# Designing a minibinder against a Rhizobiaceae recombinase family protein

The target is a recombinase family protein from Rhizobiaceae: MTRNVLFYARHSAGYHDHACLETQLYYGHRFIKENGWTFVKSYADEDIGEVVFMAQPGVRKLFAHIEREAIDIVLCHTLDRLCSRFDIASRLLSELARKGIELWVADPGERITARNLSDHYIDDGSNMFAKGSHIAHVPDDLREDEHLVPLAFGYRYKGAFNADRQYILGFTAVDTDAANAVQQIFQLYTEGMSPAKIAALLNTLGIAGPRGKAWRDVTIRGDRTQSTGILNDQIYLGRFWIPGRASCDFVPALQIVTQDLWHRVKQRQRLAARGGTE

The starting minibinder is: MKAYVNIRIREPNSSRPMSFRMRADLDKESPEEIVLRGLEPMLEVVDLYDISEEKKEKKKNYVKQAMENVKRGLFPNIVVELEEVDEEEEE

Folding the sequences together gives this model.
Amino acid sequence: MTRNVLFYARHSAGYHDHACLETQLYYGHRFIKENGWTFVKSYADEDIGEVVFMAQPGVRKLFAHIEREAIDIVLCHTLDRLCSRFDIASRLLSELARKGIELWVADPGERITARNLSDHYIDDGSNMFAKGSHIAHVPDDLREDEHLVPLAFGYRYKGAFNADRQYILGFTAVDTDAANAVQQIFQLYTEGMSPAKIAALLNTLGIAGPRGKAWRDVTIRGDRTQSTGILNDQIYLGRFWIPGRASCDFVPALQIVTQDLWHRVKQRQRLAARGGTE
Amino acid sequence: MKAYVNIRIREPNSSRPMSFRMRADLDKESPEEIVLRGLEPMLEVVDLYDISEEKKEKKKNYVKQAMENVKRGLFPNIVVELEEVDEEEEE
């Protein structure tokens, strides 16, 4: 008798997204086939950062399906695609086990049990988070750090790689000079200046771009559909993923551009797109 | 050169592009070969979506049309993003 599988995927539209939906489905489906199991259905959620786990539409559909039909396995690609928090994952594992349902991950290709659940999480001293999750923490100390990867232009944090080369992120703070540049980019764009002219102006003024590099059209313009480039990054509205929280928070102290300024940029982008694809 | 590539296509009126991430060797594969390898998985997984059969068929036809364009050397509405692979990490 073959085993009936529900697949669950979660994807984000942020600038750090390596986990697109199609990739998860492709490898998950192949894992199911390789094990001789039956793919019943998939459910998916978009990670927008401000959702209680059980309130997510895909999660709700998944559990509703379990109540309607005998399911043997719930599969996700990696455990961070299901949930980032150990306490939630532990409770979910227990709930599935009570229903006779196994939890599996396609990478590394194993069943999740109470004995191995913690192997998929990083303990940061205050909380446990799934490996592969994006984490921002205030580190206990700083070191000189050519390995420190900034979260986004306009912000800074006190962060370092630990001895095990895990990236421990510090408290995220506005970088005043960089934030002023972000605000200028948004304002100049709403006033009709092209991304190329904005980049040239910032370079002439000696204002360094991301990672200390010169500004370019693409750095500012990006791709609206991919949320790349300064004008498209919602982080500037203060939308941050903060470790230890169930959802992405709106953090007013970290908001660099107003909602009005953002809206005006989007209006101009829509008008420009009527003449072609961006 | 070895890289991670993200292949993205967007249906008109879609809220989200279809996307596929894979490894590629830019010294051994042409752009057409790379993009086709990324589109084939997209076509394959459409039947797995939680959407109506009508929407599935529309998505499949769009991906098939994109594949035909790529075979002719045309890349309309196709975005390719590259990230170089760290040789130490992969080996």

None of these binders has been made or tested, so all structures and binding effects are computed predictions.

## The binder's first helix and its neighbors

In the binder's first helix, L48 rests against target L25, H29 and F39. On its third strand, E81 has no lasting contact and E83 grazes target H18. What are L48Y, E81D and E83R likely to do to binding?

Likely diminish it. The binder docks differently, with Y48 hydrogen-bonding to target H29 and keeping F39 but losing L25. Binder D81 only brushes the target, and R83 finds no partner. The aromatic ring may fit less well than leucine, though the three effects cannot be separated. The starting design remains the parent sequence, the best so far and the base for new mutations.

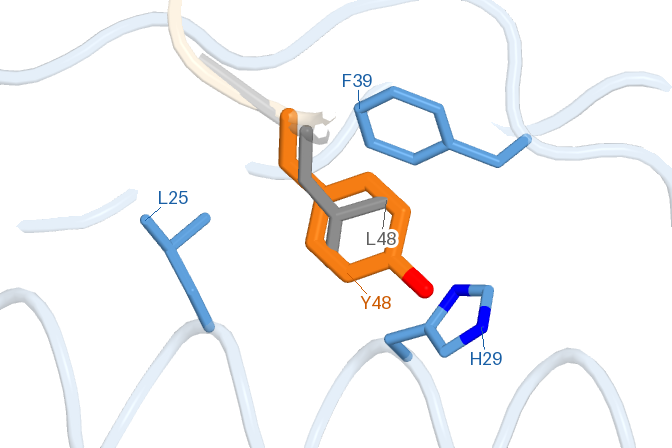
L48Y, with the old side chain in gray, the new one in orange, and target L25, H29 and F39 in blue. Dashes in these pictures mark polar contacts in a single prediction; the description keeps to bonds found in a majority of the models.

In the same helix as L48, binder P41 leans on target Y26, while V79 on the third strand has no stable contact. Would P41K, L48I and V79I disrupt binding?

Yes, predicted binding weakens. Binder K41 and I48 keep their predecessors' partners, and I79 stays free. As the binder shifts, its E44 stops packing against target Y26 and its E81 meets target Y15. A long lysine or a β-branched isoleucine may change how the helix settles.

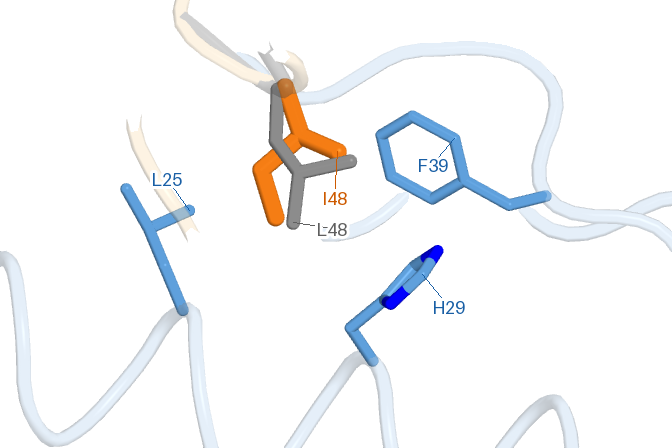
L48I beside target L25, H29 and F39.

Just past L48, binder Y49 hydrogen-bonds to target E22 and lies against E22 and L25. Binder R8, on the first strand, has no regular partner. Does the variant with R8L, L48Q and Y49H outperform the parent sequence?

No, it is predicted to underperform. Binder H49 preserves the tyrosine's contacts and L8 gains none, but Q48 loses target L25. Polar glutamine may be a poor match for this largely hydrophobic patch.

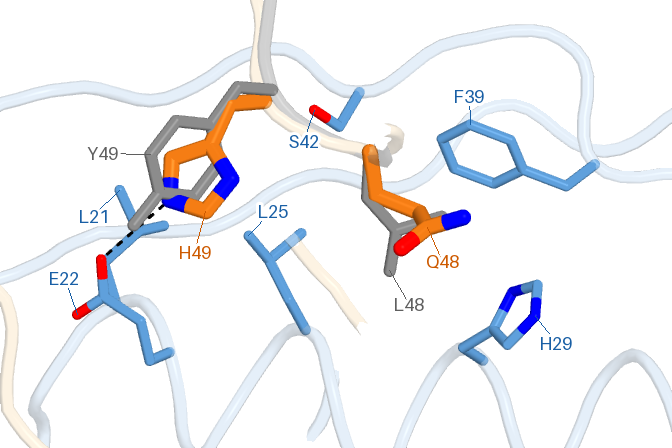
L48Q and Y49H with target E22, L25, H29 and F39.

The binder's loop residue R16 touches target L21 and forms a salt bridge with E22. On its second strand, S19 sits against target C20 and has a backbone hydrogen bond to E22, while its P41 meets target Y26. True or false: R16Y, S19T and P41E change binding very little.

False; predicted binding deteriorates sharply. No reliable bound arrangement emerges, so there are no new contacts to explain why. Removing a positive charge and adding a negative one may disfavor the region around acidic target E22.

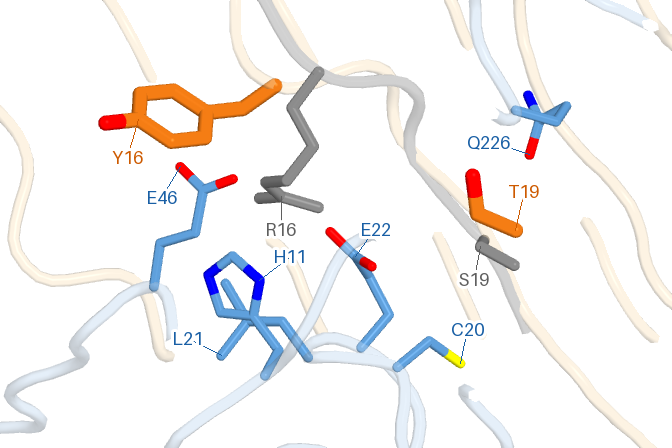
R16Y and S19T, overlaid on the parent's pose, near target H11, C20, L21 and E22.

Binder R10 sits in a loop with no lasting contact, whereas L48 both packs against the target and makes a backbone hydrogen bond to target S42. What are R10K and L48I likely to do to binding?

Likely diminish it. Binder K10 stays free, and I48 keeps its packing partners but loses the hydrogen bond as the binder adopts a different pose. Both variants with L48I fall behind, suggesting that leucine's shape matters as well as its hydrophobicity, although neither isolates the mutation.

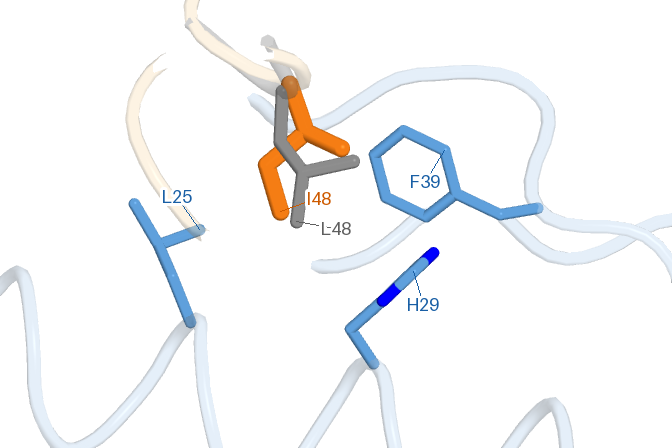
L48I among target L25, H29 and F39.

## The binder's strands and the target's loops

On the binder's second strand, R21 packs against and hydrogen-bonds to target H18. Binder E44 touches target Y26 and pairs with R30, while binder R16 pairs with target E22. Would R16V, R21E and E44F disrupt binding?

Yes, modelled binding suffers. In a different pose, V16 barely reaches target H11 and F44 lies against target H29. Binder E21 keeps a backbone hydrogen bond to target T23 but trades H18 for I135. The new packing probably cannot repay the lost salt bridges.

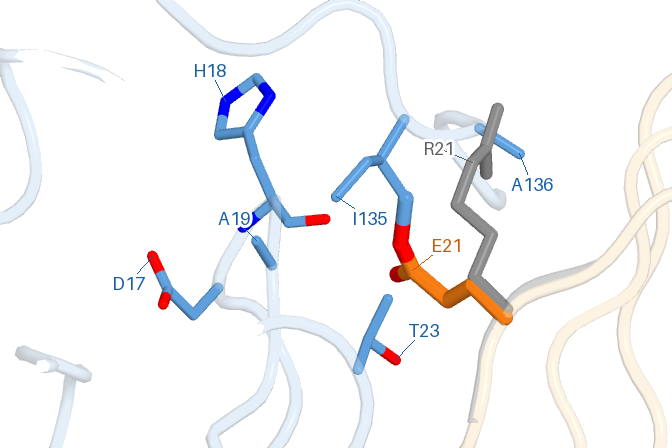
R21E with target H18, T23 and I135.

Binder P41 lies against target Y26, and E81 has no settled partner. Does the variant with P41A and E81R outperform the parent sequence?

Yes, it is predicted to bind better. The binder shifts, with A41 still on target Y26 and R81 grazing target P139. Alanine suits a helix better than proline and, unlike the lysine and glutamate tried here, is small and neutral. Arginine may also suit the acidic neighborhood of target D140 and D141. Either mutation could be responsible, and both enter the new parent sequence.

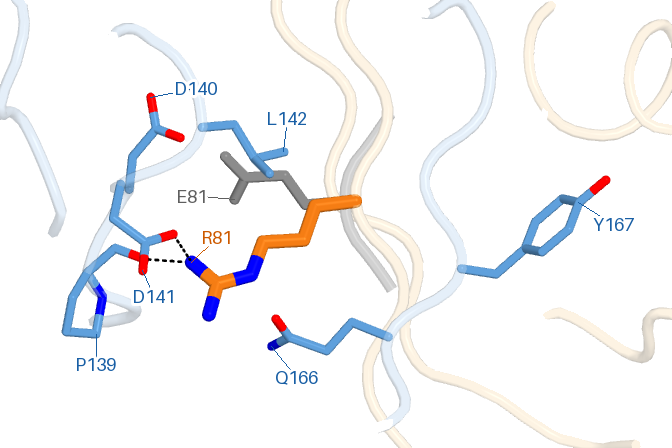
E81R near target P139, D140, D141 and Y167.

In this parent, binder R8 forms a salt bridge with target D140 but lies near the like-charged R143. Binder N77, in a loop, is unengaged, and third-strand L82 skims target Y167. True or false: R8L, N77L and L82N change binding very little.

True, according to the prediction, so the parent sequence stays. Binder L8 settles on target Y15, L77 and N82 make only glancing contacts, and binder I78 gains target Y157. New packing and relief from repulsion may offset the lost salt bridge.

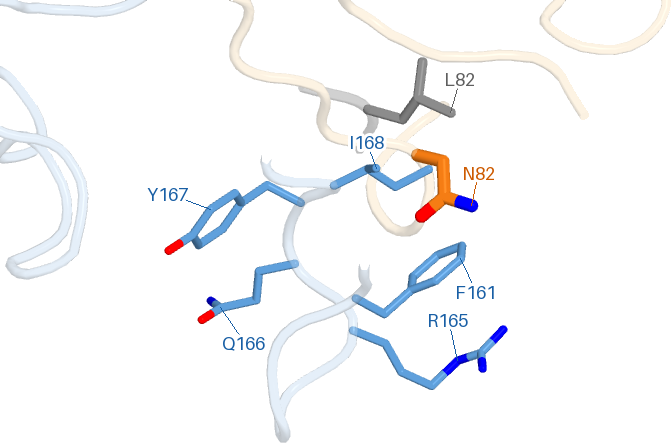
L82N beside target R165, Q166, Y167 and I168.

Binder R16 still contacts target L21 and E22, and P31 in the binder's first helix now touches target L169. What are R16Y and P31Y likely to do to binding?

Likely diminish it. Binder Y16 moves to target H11, A13 and E46, while Y31 finds target Y157. Every variant replacing R16 has fared worse, hinting that its charge is useful, though other mutations always accompany the change.

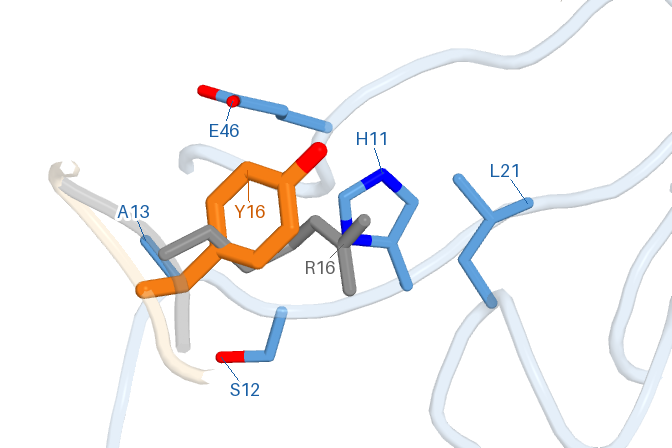
R16Y with target H11, A13, L21 and E46.

M1, at the binder's tip, has no stable contact, and R81 only brushes target P139. Would M1L and R81Y disrupt binding?

Yes, binding is expected to weaken. Binder L1 remains free, Y81 nestles against target V138 and L142, and R16 gains target H11. However, binder S19 loses target C20 and binder L48 loses target L25. Accommodating the ring may cost packing elsewhere, or position 81 may simply favor a positive charge.

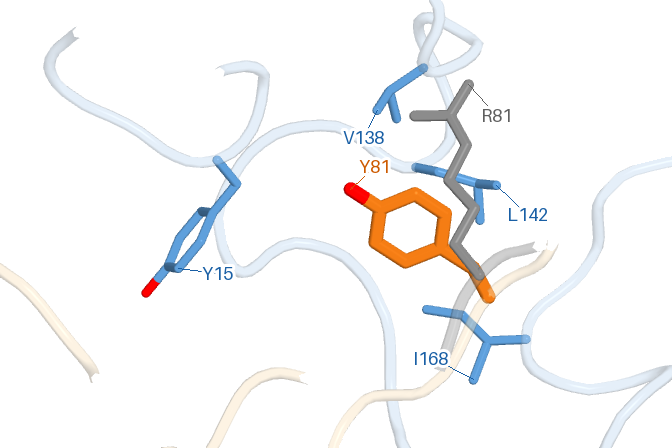
R81Y near target Y15, V138, L142 and I168.

## The loop after the binder's first helix

Binder Y49 contacts target E22 and L25, binder R10 now sits near positively charged target R143, and binder E83 has no lasting partner. Does the variant with R10F, Y49K and E83Q outperform the parent sequence?

Yes, it is predicted to outperform, and it becomes the parent sequence. Binder F10 packs against target Y15, K49 forms a salt bridge with target E22, and Q83 grazes target P139. Binder Y4 and V80 gain target H134 and I168, respectively, although R16 loses target L21 and L48 loses target L25. Swapping repulsion for aromatic packing and a hydrogen bond for an ion pair could both help, but the credit cannot be divided.

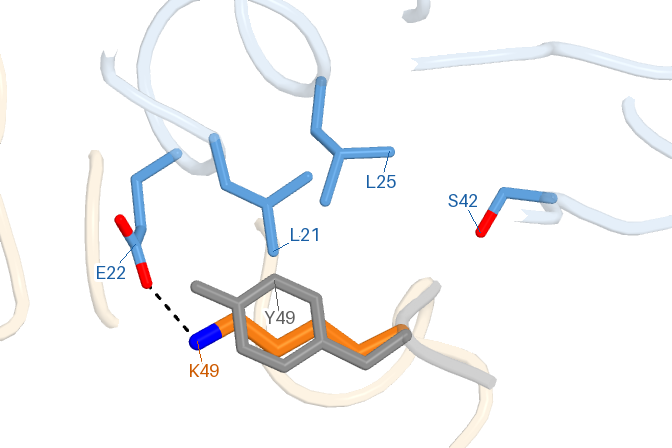
Y49K with target L21, E22, L25 and S42.

Next door, binder D50 forms salt bridges with target K41 and K61 and touches Y43. Binder V79 now rests on target L148, while E32 in the binder's first helix is unengaged. True or false: E32Q, D50W and V79A change binding very little.

False; computed binding deteriorates. Binder W50 keeps target Y43 but loses the salt bridges, A79 moves to target E144, and Q32 stays free. The shift also brings binder R81 near target R143. Taking the lysines' acidic partner away is a plausible cause, perhaps compounded by that repulsion.

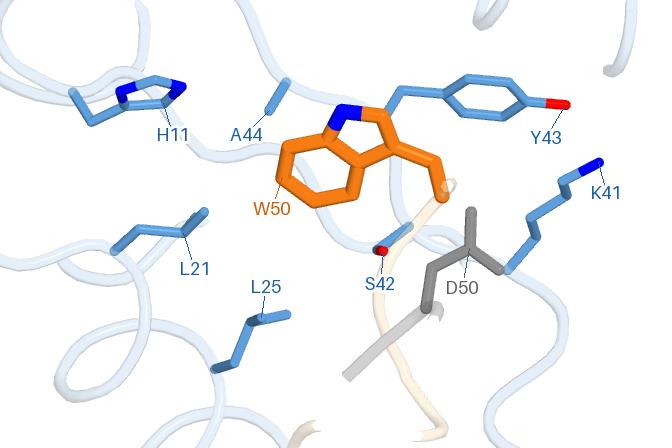
D50W beside target K41, S42 and Y43.

## Across the binder's sheet

On the binder's three strands, N6, S19 and L82 touch target V138, C20 and F161, respectively. What are N6D, S19G and L82M likely to do to binding?

Likely very little, and the parent sequence stays. Binder D6 holds target V138, M82 has no consistent contact, and G19 loses target C20 but keeps the backbone hydrogen bond to E22. Some other packing disappears, perhaps balanced by new hydrogen bonds from binder R8 and R21 to the backbone of target D17 and H18.

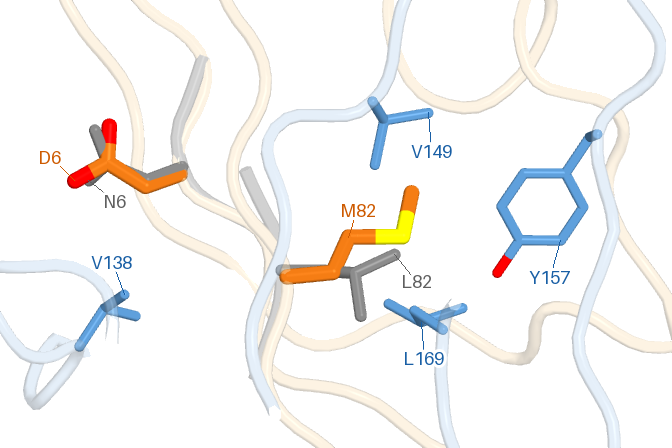
L82M and N6D with target V138, V149, Y157 and L169.

Binder S19 lies against target C20, and the binder's loop residue F75 just reaches target Y157. Would S19G and F75Y disrupt binding?

No, predicted binding looks undisturbed, though neither mutation is carried forward. Binder G19 again keeps the backbone hydrogen bond and Y75 skims target P252, while R21 loses target V138 and V80 loses target I168. Both glycine variants suggest that the backbone matters more than the side chain at position 19.

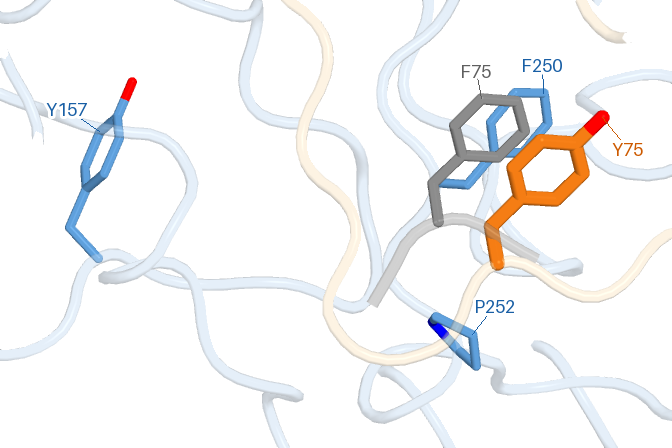
F75Y near target Y157, F250 and P252.

## The whole interface

The best design carries R10F, P41A, Y49K, E81R and E83Q. It has a confidently modelled interface and is predicted to bind far better than the starting design.

Its sequence is: MKAYVNIRIFEPNSSRPMSFRMRADLDKESPEEIVLRGLEAMLEVVDLKDISEEKKEKKKNYVKQAMENVKRGLFPNIVVRLQEVDEEEEE

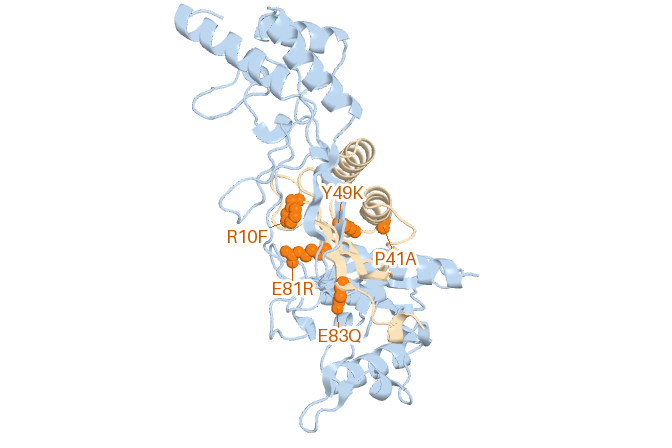
The final complex, with the target in pale blue, the binder in pale orange and the mutated side chains as orange spheres.

The predictions favor a binder that grips the target helix around E22 to H29 with a strand and a helix. Binder positions 19 and 21 supply backbone hydrogen bonds, while hydrophobic M18, F20 and V45, never varied here, supply packing. Small, neutral alanine is favored at 41, and leucine at 48 against target H29 and F39.

They also favor complementary charges: lysine at binder position 49 for target E22, aspartate at 50 for target K41 and K61, and arginine at 16 and 81. An aromatic residue at binder position 10 extends the interface to target Y15, while positions 6, 75 and 82 appear tolerant.

The changes to avoid, on these predictions, are replacing binder R16 or L48, putting a charged residue at 41, and trading salt bridges for bulky rings at 44 or 50. Because every variant combines mutations, each preference remains an inference.